The problem this site poses is one of contrast. A strip of small and medium-sized apolar side chains (Leu18, Ala21, Leu22, Val30 and Leu33 of the target) runs beside an acidic patch made by the target's Asp24, Asp26 and Asp27. Next to both lies a loop, from Met1 to Gly8, that offers backbone polar groups as well as side chains. A binder has to satisfy greasy and charged neighbors at once.

The target is a HEAT repeat domain-containing protein from Actinomycetes, and the sequence used may be only one domain of it. The binder is a nanobody, numbered here sequentially along its chain. Structures and binding changes alike are a computational model's predictions; nothing was measured.

Target sequence: MVGCALYGDGDWRQSQQLYLALLDHDDHQVQALAATCLGHLARVHRRLDEDRVVVALRQARRRPHVRGTATDALEDIELFLHPRRARWRGRLWRLVRPWTWF

Starting nanobody, the first parent sequence: QVQLQESGGGLVQPGGSLRLSCAASGLTGDILLMSWYRQAPGKERELVATTLADNGGTQYADSVKGRFTISRDNAKNTVSLQMNSLKPEDTAVYYCNLFLQEGDSYKTYWGQGTQVTVSS

Backbone model:
Amino acid sequence: MVGCALYGDGDWRQSQQLYLALLDHDDHQVQALAATCLGHLARVHRRLDEDRVVVALRQARRRPHVRGTATDALEDIELFLHPRRARWRGRLWRLVRPWTWF
Amino acid sequence: QVQLQESGGGLVQPGGSLRLSCAASGLTGDILLMSWYRQAPGKERELVATTLADNGGTQYADSVKGRFTISRDNAKNTVSLQMNSLKPEDTAVYYCNLFLQEGDSYKTYWGQGTQVTVSS
């Protein structure tokens, strides 16, 4: 599977627009790549249009071929854009023990 | 309308090199992505290499990383795949693929394919 580390160093908004468009690609591998790239935007830039991206990733997660990568991307968004909230969810997960999928 | 012309396939010995080329014409929108795919007999089509239109980023399948290089000539709407250190498992039909934004929608276009055979 290809990675996104070599996507240029331009404005994160341009990269976001491209990756959102690639979620509509006919090829399931490209759709999965797009989801991974959206997560990498959060990891690398700590910025994205969260309202648009989270909605798109949740819709993409409904597709079996994208579910794993979309889930990972949503986790990356939480971890890197909301680190305090991510720590709270981690604590609750430990207390609730195995009732939550992560 | 949109036409993709692939070339450069052939028979080569292991360790050899080939350069594939794909020229796009009749474009009806903005190119977002240009890619090479391959399909070996009895296997599913797989993504080999891709290049982003806007920022020049490239991505490769793990199986070809370090051996294959995708490049594009923006003036001619041509994408190429330099394939070095070829192995028998690289034997496949290679397809050029274009992902375009046409107005409010997106479309993909496939070339006819070019055969690459790596054998002694």
């Amino acid at each position: 599977m290809v990675g996104c580390a070599l996507y240029g160093d331009g404005d994160w908004r341009q990269s976001q627009q491209l990756y959102l468009a690639l979620l509509d690609h006919d090829d399931h591998q490209v759709q999965a790549l797009a989801a991974t790239c959206l997560g990498h935007l959060a990891r690398v830039h700590r910025r994205l249009d969260e309202d648009r991206v989270v909605v798109a990733l949740r819709q993409a997660r409904r597709r079996p071929h994208v579910r794993g990568t979309a889930t990972d991307a949503l986790e990356d968004i939480e971890l890197f854009l909301h680190p305090r909230r991510a720590r709270w969810r981690g604590r609750l997960w430990r207390l609730v023990r195995p009732w939550t999928w992560f | 309308q949109v036409q993709l012309q692939e070339s450069g396939g052939g028979l080569v010995q292991p360790g050899g090199s080939l350069r594939l080329s794909c020229a796009a014409s009749g474009l009806t929108g903005d190119i977002l992505l240009m890619s090479w795919y391959r399909q070996a007999p009895g296997k599913e089509r797989e993504l080999v290499a891709t290049t982003l239109a806007d920022n020049g980023g490239t991505q490769y399948a793990d199986s070809v990383k370090g051996r294959f290089t995708i490049s594009r000539d923006n003036a001619k709407n041509t994408v190429s795949l330099q394939m070095n250190s070829l192995k028998p498992e690289d034997t496949a039909v290679y397809y050029c693929n274009l992902f375009l934004q046409e107005g409010d929608s997106y479309k993909t276009y496939w070339g006819q394919g070019t055969q690459v055979t790596v054998s002694s």

In the starting model, the binder's Leu33 (CDR1) lay against target Leu22, Leu52 (CDR2) against Leu18, and Gln59 (CDR2) against Val2 and Gly3. From CDR3, Phe99 covered Ala21, Leu22 and His25, Tyr106 touched Ala21, and Thr108 hydrogen-bonded to Asp26. Framework Tyr37 sat against Asp27.

Design 1: Gln59 and Phe99

The variant with Gln59 to Ser and Phe99 to His was predicted to lose affinity for the target, so the parent sequence stayed as it was. Gln59 had touched the target's loop, and Phe99 its Ala21, Leu22 and His25. The model could not place the variant reliably. Ser is shorter than Gln and His more polar than Phe, so both contacts may have suffered, but the pair cannot be separated.

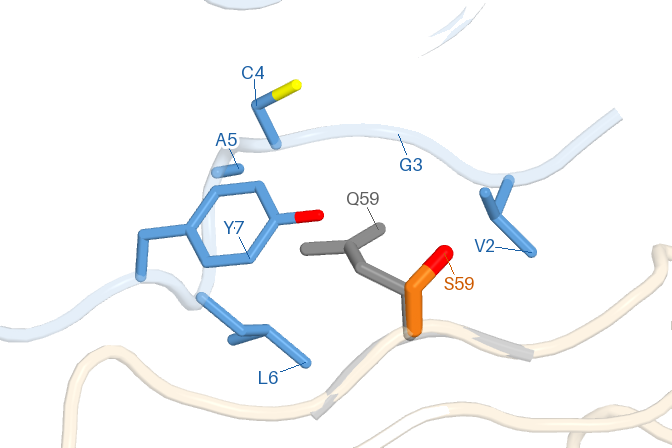
Gln59 to Ser near target residues Val2 to Tyr7, laid onto the earlier pose, with the old side chain gray, the new one orange and the target's residues blue. Dashes in these pictures mark polar contacts in a single prediction; only those that persist from model to model count as bonds in the text.

Design 2: Leu52 and Asp54

It was the variant with Leu52 to Thr and Asp54 to Ile, both in CDR2, whose binding was assessed next, and that binding was predicted to be far stronger than the parent's. Thr52 kept the contact with target Leu18 and added Leu6. Asp54 had no steady partner, whereas Ile54 lay against Gln14. Trading an idle charge for an apolar side chain probably helped, though the two substitutions came together. Both were carried forward.

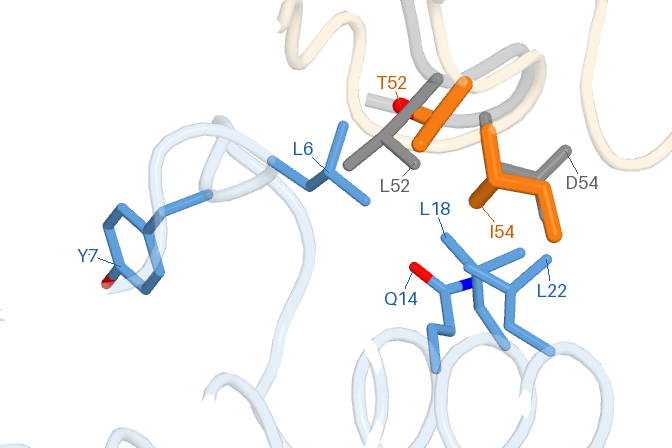
Leu52 to Thr and Asp54 to Ile beside target residues Leu6, Tyr7, Gln14, Leu18 and Leu22.

Design 3: Gln59 and Thr108

For Gln59 to Ile with Thr108 to His, the predicted affinity was far lower than the parent sequence's, and the parent was kept. In the parent, Gln59 now rested on target Leu33, and Thr108 hydrogen-bonded to Asp26. Neither replacement settled into a dependable position. Ile cannot hydrogen-bond through its side chain and His is much bulkier than Thr, which may have counted against the pair.

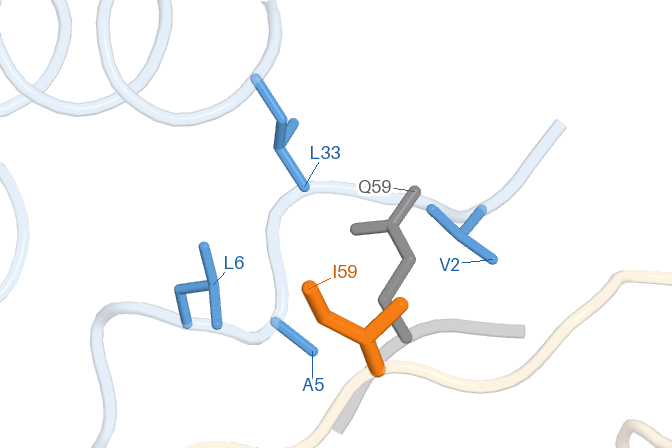
Gln59 to Ile near target residues Val2, Ala5, Leu6 and Leu33.

Design 4: Leu33 and Phe99

The variant with Leu33 to Val and Phe99 to Thr was expected to lose a great deal of affinity, leaving the parent sequence unchanged. Leu33 had been packed against target Leu22 and Val30, and Phe99 against Ala21, Leu22, Asp24 and His25. Both new side chains are smaller, so they probably covered less of this apolar strip. The model gave no trustworthy placement to check that against.

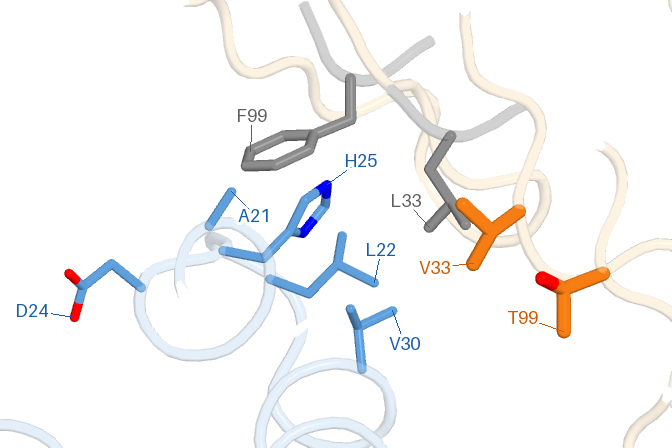
Leu33 to Val and Phe99 to Thr beside target residues Ala21, Leu22, Asp24, His25 and Val30.

Design 5: Leu32 and Phe99

The next binding assessed was that of the variant with Leu32 to Ile and Phe99 to Met, and it was predicted to be far weaker than the parent's. The parent was retained. Leu32, in CDR1, had only grazed target Leu18 and Ala21, while Phe99 was a major contact. Met is apolar but lacks an aromatic ring, a plausible reason for the loss. With no reliable pose, that remains a guess.

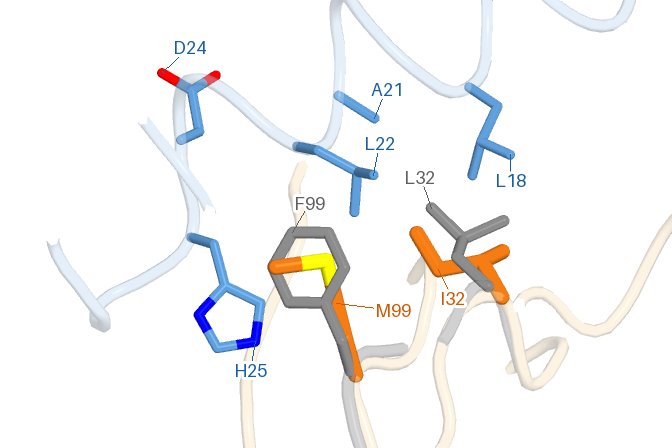
Leu32 to Ile and Phe99 to Met near target residues Leu18, Ala21, Leu22, Asp24 and His25, laid onto the earlier pose.

Design 6: Ile54 and Phe99

With Ile54 to Val and Phe99 to Gly, affinity was computed to be far lower than the parent sequence's, and neither substitution was kept. Ile54 had leaned on target Gln14. Gly has no side chain, so everything the Phe99 ring offered to Ala21, Leu22, Asp24 and His25 was gone. That is the likelier cause, but Val54 was never tested alone, and the variant's pose was unreliable.

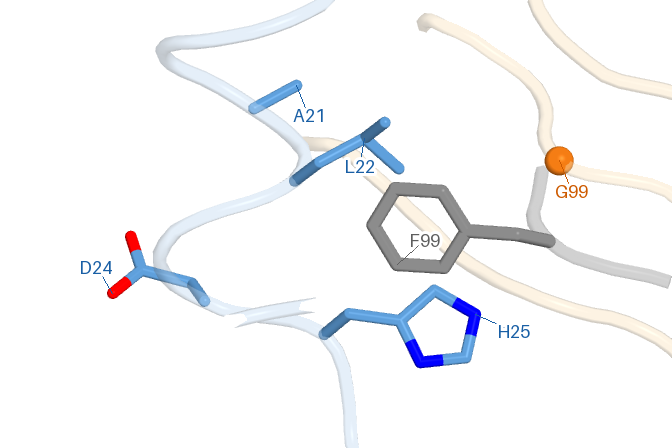
Phe99 to Gly near target residues Ala21, Leu22, Asp24 and His25.

Design 7: Leu32 and Thr52

The variant with Leu32 to Phe and Thr52 to Gln was predicted to lose affinity, so the parent sequence stood. Some contacts actually grew: Phe32 reached target Gln17, Leu18 and Ala21, and Gln52 hydrogen-bonded to Tyr19. But residue 52 gave up its contact with target Leu6, and the binder's Tyr106 gave up Asp24. The larger side chains may have disturbed a good fit; the contacts alone don't settle it.

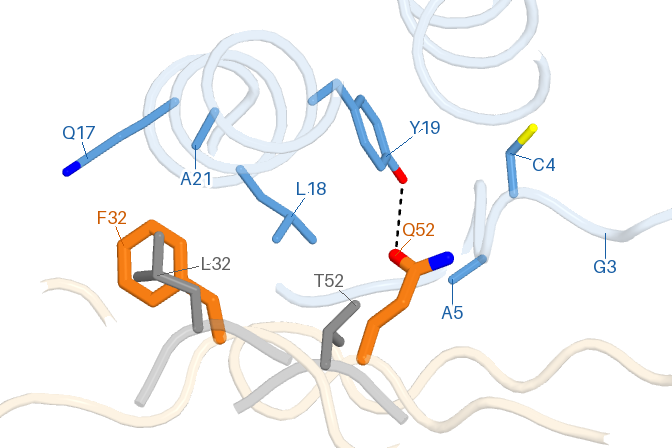
Leu32 to Phe and Thr52 to Gln beside target residues including Gln17, Leu18, Tyr19 and Ala21.

Design 8: Leu33 and Thr58

It was Leu33 to Tyr with Thr58 to Ala that came under assessment here, and the modelled binding was weaker than the parent's. The parent was kept. Tyr33 held on to target Leu22 and Val30 and added His25, and the binder's Asn97 gained a hydrogen bond to His25. Ala58, in CDR2, still brushed Leu6 but no longer Ala5. These contacts don't explain the loss.

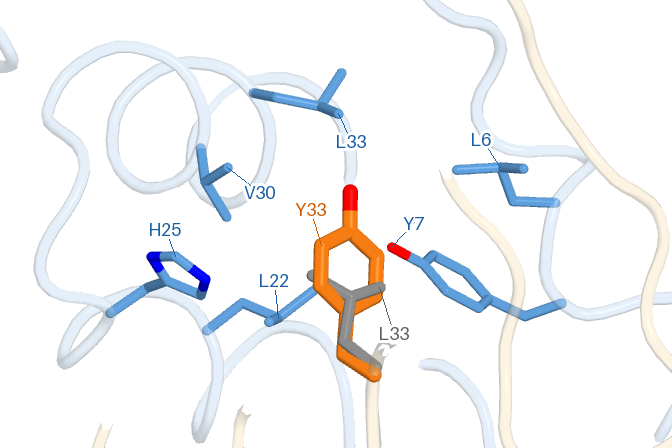
Leu33 to Tyr near target residues Leu6, Tyr7, Leu22, His25, Val30 and Leu33.

Design 9: Leu33 and Gly57

For Leu33 to Val with Gly57 to Tyr, predicted affinity was far below that of the parent sequence, which carried on unchanged. Gly57, in CDR2, had lightly touched target Ala5, Leu6 and Tyr7. Tyr is very large in place of Gly, so crowding against that loop is a reasonable suspicion. The shorter Val33 may have contributed too, and the model offered no firm pose.

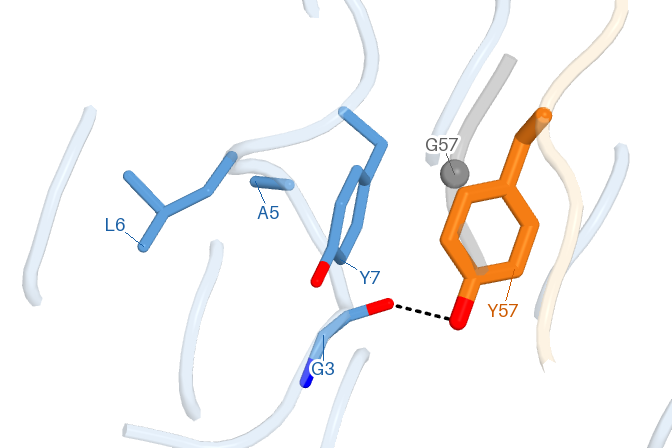
Gly57 to Tyr near target residues Gly3, Ala5, Leu6 and Tyr7.

Design 10: Thr52 and Gly57

The variant with Thr52 to Leu and Gly57 to Ala was expected to lose affinity, and the parent sequence was retained. The binder shifted on the target. Leu52 touched Tyr19 instead of Leu6 and Leu18, and Ala57 found no steady partner. Asn55 gained a hydrogen bond to Tyr19, but Thr108 lost the one to Asp26, and Phe99 and Tyr106 lost contacts too. Those CDR3 losses probably outweighed the gain.

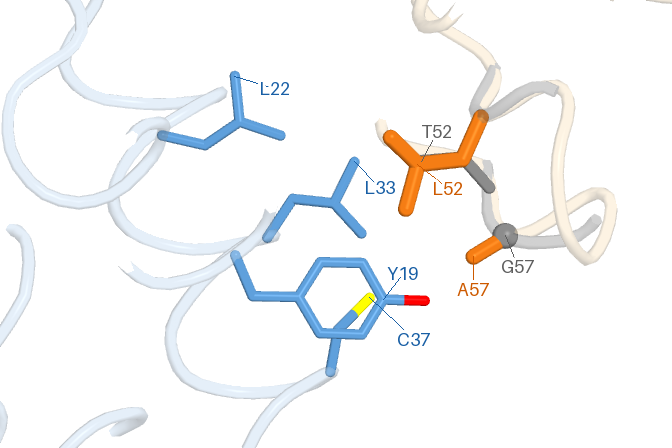
Thr52 to Leu and Gly57 to Ala near target residues Tyr19, Leu22, Leu33 and Cys37, with the old binder laid onto the new pose.

Design 11: Thr50 and Gly57

Next to be assessed was the variant with Thr50 to Val and Gly57 to Ala, and its binding was predicted to be far stronger than the parent's. Val50, in CDR2, packed against target Met1 and Leu6, where Thr50 had only grazed Leu6. Ala57 also packed on Leu6. Two small apolar side chains suit that apolar neighbor. Gln59 gained a hydrogen bond to the backbone of target Gly3, and the backbone of framework Arg45 gained one to Gln29. Both substitutions joined the parent sequence.

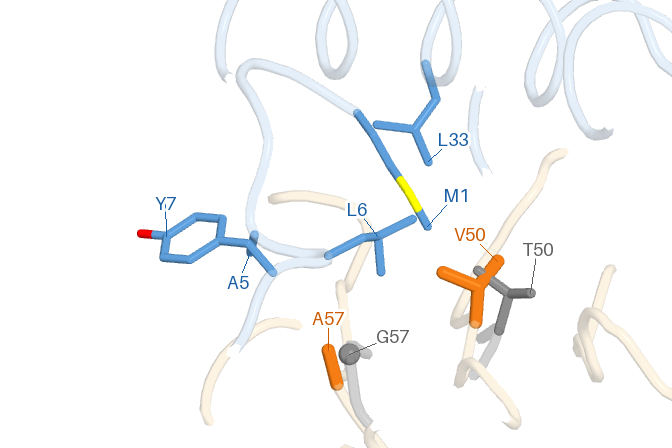
Thr50 to Val and Gly57 to Ala beside target residues Met1, Ala5, Leu6, Tyr7 and Leu33.

Design 12: Gln59 and Asn97

With Gln59 to Leu and Asn97 to Thr, the computed affinity was far lower than the parent sequence's, and the parent stayed. Gln59 had hydrogen-bonded to the backbone of target Gly3 and Ala5; Leu59 cannot, and it rested on Gln29 and Leu33 instead. Thr97, in CDR3, lost the hydrogen bond to His25. The pose also shifted. Lost polar contacts are the likely theme, shared between the two positions.

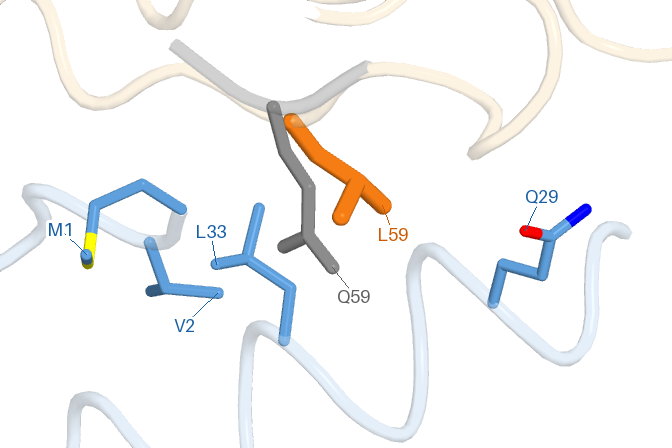
Gln59 to Leu near target residues Met1, Val2, Gln29 and Leu33, with the old binder laid onto the new pose.

Design 13: Phe99 and Tyr106

The variant with Phe99 to Arg and Tyr106 to Phe was predicted to lose affinity heavily, so neither substitution was adopted. Phe99 sat among target Ala21, Leu22, Asp24 and His25, and Tyr106 against Ala21 and Asp24. Arg could in principle pair with a nearby Asp, but it is poorly suited to replacing an apolar ring against Ala21 and Leu22. No reliable pose emerged to show more.

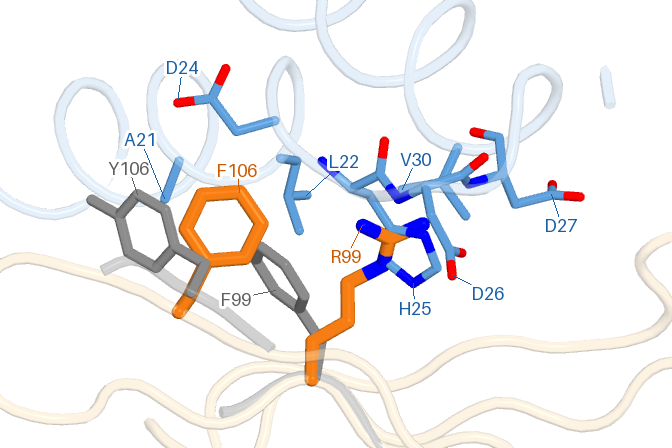
Phe99 to Arg and Tyr106 to Phe near target residues including Ala21, Leu22, Asp24 and Asp26, laid onto the earlier pose.

Design 14: Ile54 and Asn55

It was Ile54 to Asp with Asn55 to Gly whose binding was modelled here, and it came out far weaker than the parent's. The parent was kept. Ile54 had packed on target Gln14 and Leu18. Asp54 hydrogen-bonded to Ser15, and its backbone to Tyr7, but the apolar contact was gone. The pose shifted, and framework Arg45 and Leu47 lost their contacts with Gln29 and Met1. The new polar contacts apparently did not compensate.

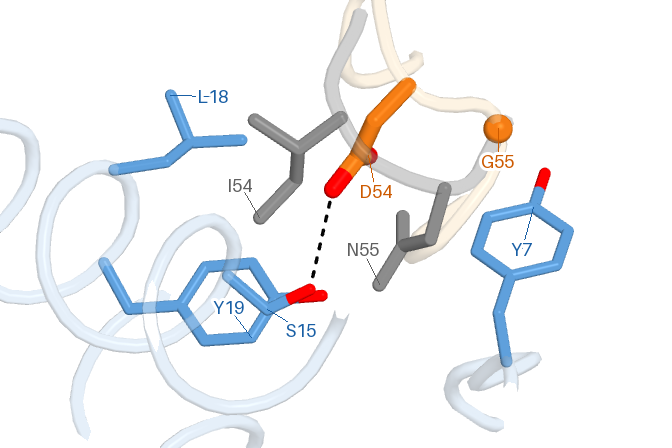
Ile54 to Asp and Asn55 to Gly near target residues Tyr7, Ser15, Leu18 and Tyr19, with the old binder laid onto the new pose.

Design 15: Asn97 and Phe99

For Asn97 to Arg with Phe99 to Tyr, affinity was predicted to be far lower than the parent sequence's, which remained in place. Asn97 had hydrogen-bonded to target His25. Tyr keeps the aromatic ring of Phe but adds a polar hydroxyl, which may be unwelcome beside Ala21 and Leu22. Arg97 could equally be responsible, and the model could not position the variant with confidence.

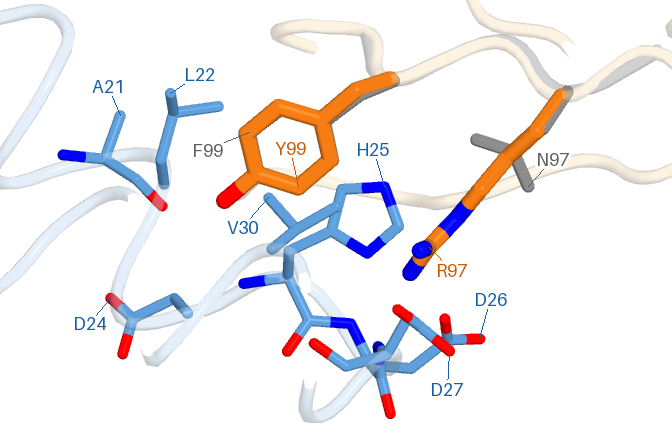
Asn97 to Arg and Phe99 to Tyr near target residues including Leu22, His25, Asp26 and Asp27, laid onto the earlier pose.

Design 16: Thr52 and Phe99

The variant with Thr52 to Gly and Phe99 to Leu was expected to lose much of its affinity, and the parent sequence went on unaltered. Gly52 had no side chain to offer target Leu6 and Leu18. Leu99 was apolar but smaller than Phe and not aromatic. Both changes would be expected to reduce packing, although the pose was too uncertain to confirm it.

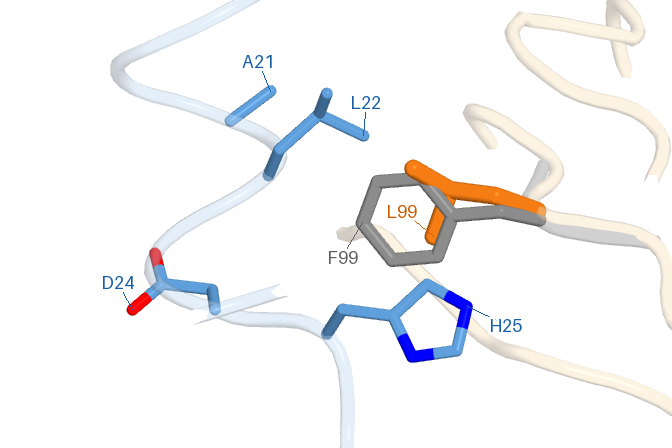
Phe99 to Leu near target residues Ala21, Leu22, Asp24 and His25, laid onto the earlier pose.

Design 17: Asn97 and Tyr106

Assessed next was the binding of the variant with Asn97 to Arg and Tyr106 to Gln, predicted to be far weaker than the parent's. The parent was retained. Arg97 did form a salt bridge with target Asp26, as opposite charges can. But Gln106 barely met Ala21 and lost Asp24, the pose shifted, and Tyr37 lost its contact with Asp27. One new charge pair seemingly could not pay for that.

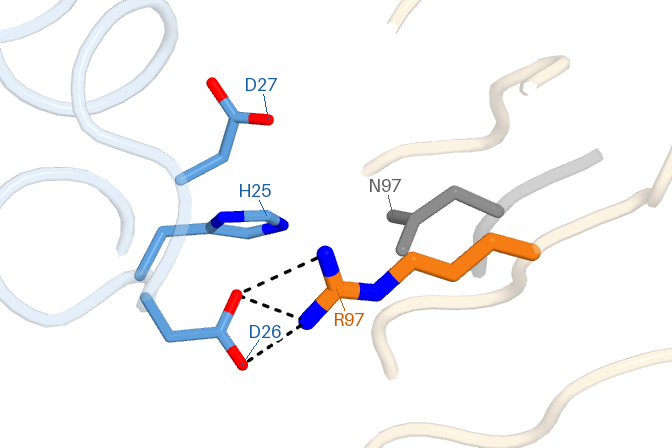
Asn97 to Arg near target residues His25, Asp26 and Asp27.

Design 18: Asn55 and Thr108

With Asn55 to Ile and Thr108 to Ser, the predicted affinity was higher than the parent sequence's. Asn55 had only skimmed the target's loop; Ile55 packed against Tyr7, Gln14, Ser15, Leu18 and Tyr19. Ser108 kept the hydrogen bond to Asp26 while giving up packing there. The broad new apolar contact is the likelier source of the gain, though the pair was not separated. Both substitutions were carried forward.

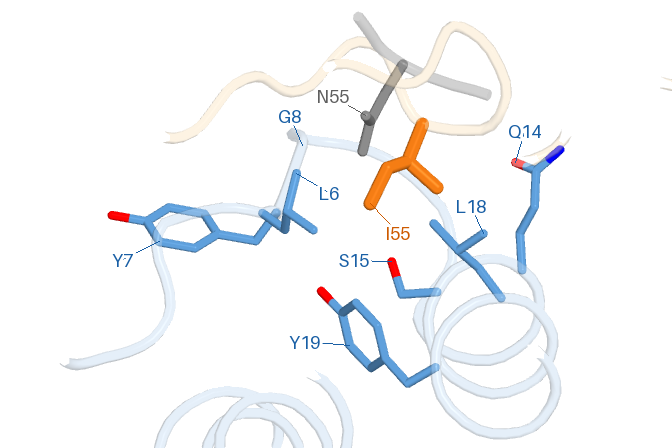
Asn55 to Ile beside target residues Leu6, Tyr7, Gly8, Gln14, Ser15, Leu18 and Tyr19.

Design 19: Leu33 and Thr52

The variant with Leu33 to Ile and Thr52 to Ile was predicted to lose affinity by a wide margin, so the parent sequence stood. Leu33 had packed on target Leu22 and Val30, and Thr52 on Leu6 and Leu18. Ile is apolar as well, but branched differently from Leu and bulkier than Thr, so fit rather than polarity may be at issue. The model found no dependable pose.

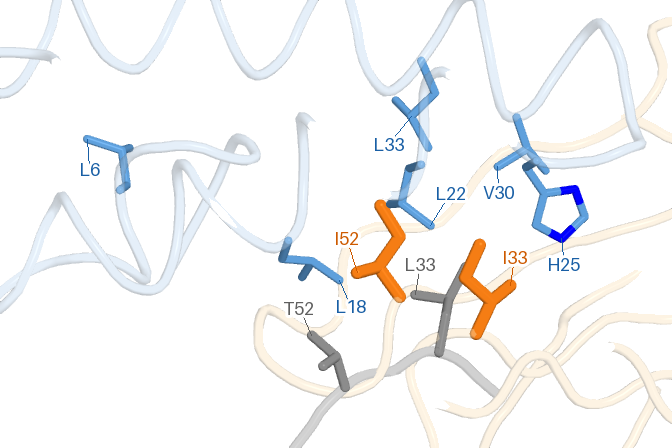
Leu33 to Ile and Thr52 to Ile near target residues Leu6, Leu18, Leu22, His25, Val30 and Leu33.

The overall best

The best design overall was the parent sequence left standing after design 18. It carries Val50, Thr52, Ile54, Ile55, Ala57 and Ser108, and its predicted binding was far stronger than the starting nanobody's.

Final nanobody: QVQLQESGGGLVQPGGSLRLSCAASGLTGDILLMSWYRQAPGKERELVAVTTAIIGATQYADSVKGRFTISRDNAKNTVSLQMNSLKPEDTAVYYCNLFLQEGDSYKSYWGQGTQVTVSS

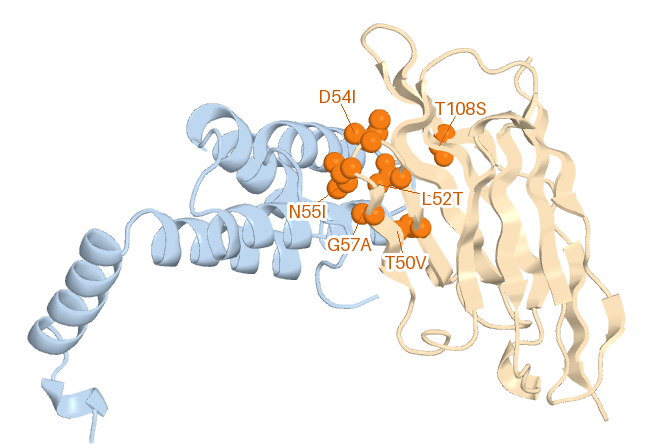
The whole final complex, with the target pale blue, the binder pale orange and the side chains that differ from the start shown as orange spheres.

What this target wants from a binder

The predictions favor an apolar CDR2 with one polar anchor. Small side chains suited positions 50 and 57 (Val and Ala, beside target Leu6), and Ile suited 54 and 55, near Gln14 and Leu18. Thr52 fitted between Leu6 and Leu18; Gly, Leu, Ile and Gln there all came with losses. Gln59 is the anchor, hydrogen-bonding to the loop's backbone, and Ser, Ile and Leu all accompanied weaker predicted binding.

In CDR3, Phe99 looks central: none of its seven replacements, whether polar, charged, aliphatic or aromatic, came with a gain. Leu33 in CDR1 is similar, with Val, Ile and Tyr all in weaker designs. Asn97 and Tyr106 are also best left alone, and a small hydroxyl side chain at 108 keeps the link to Asp26.

What to avoid, then, is polar or charged replacement of the apolar contacts, bulk at position 57, and a new salt bridge bought at the cost of the existing fit. Every design changed two positions at once, so these are leanings about single residues, not proofs.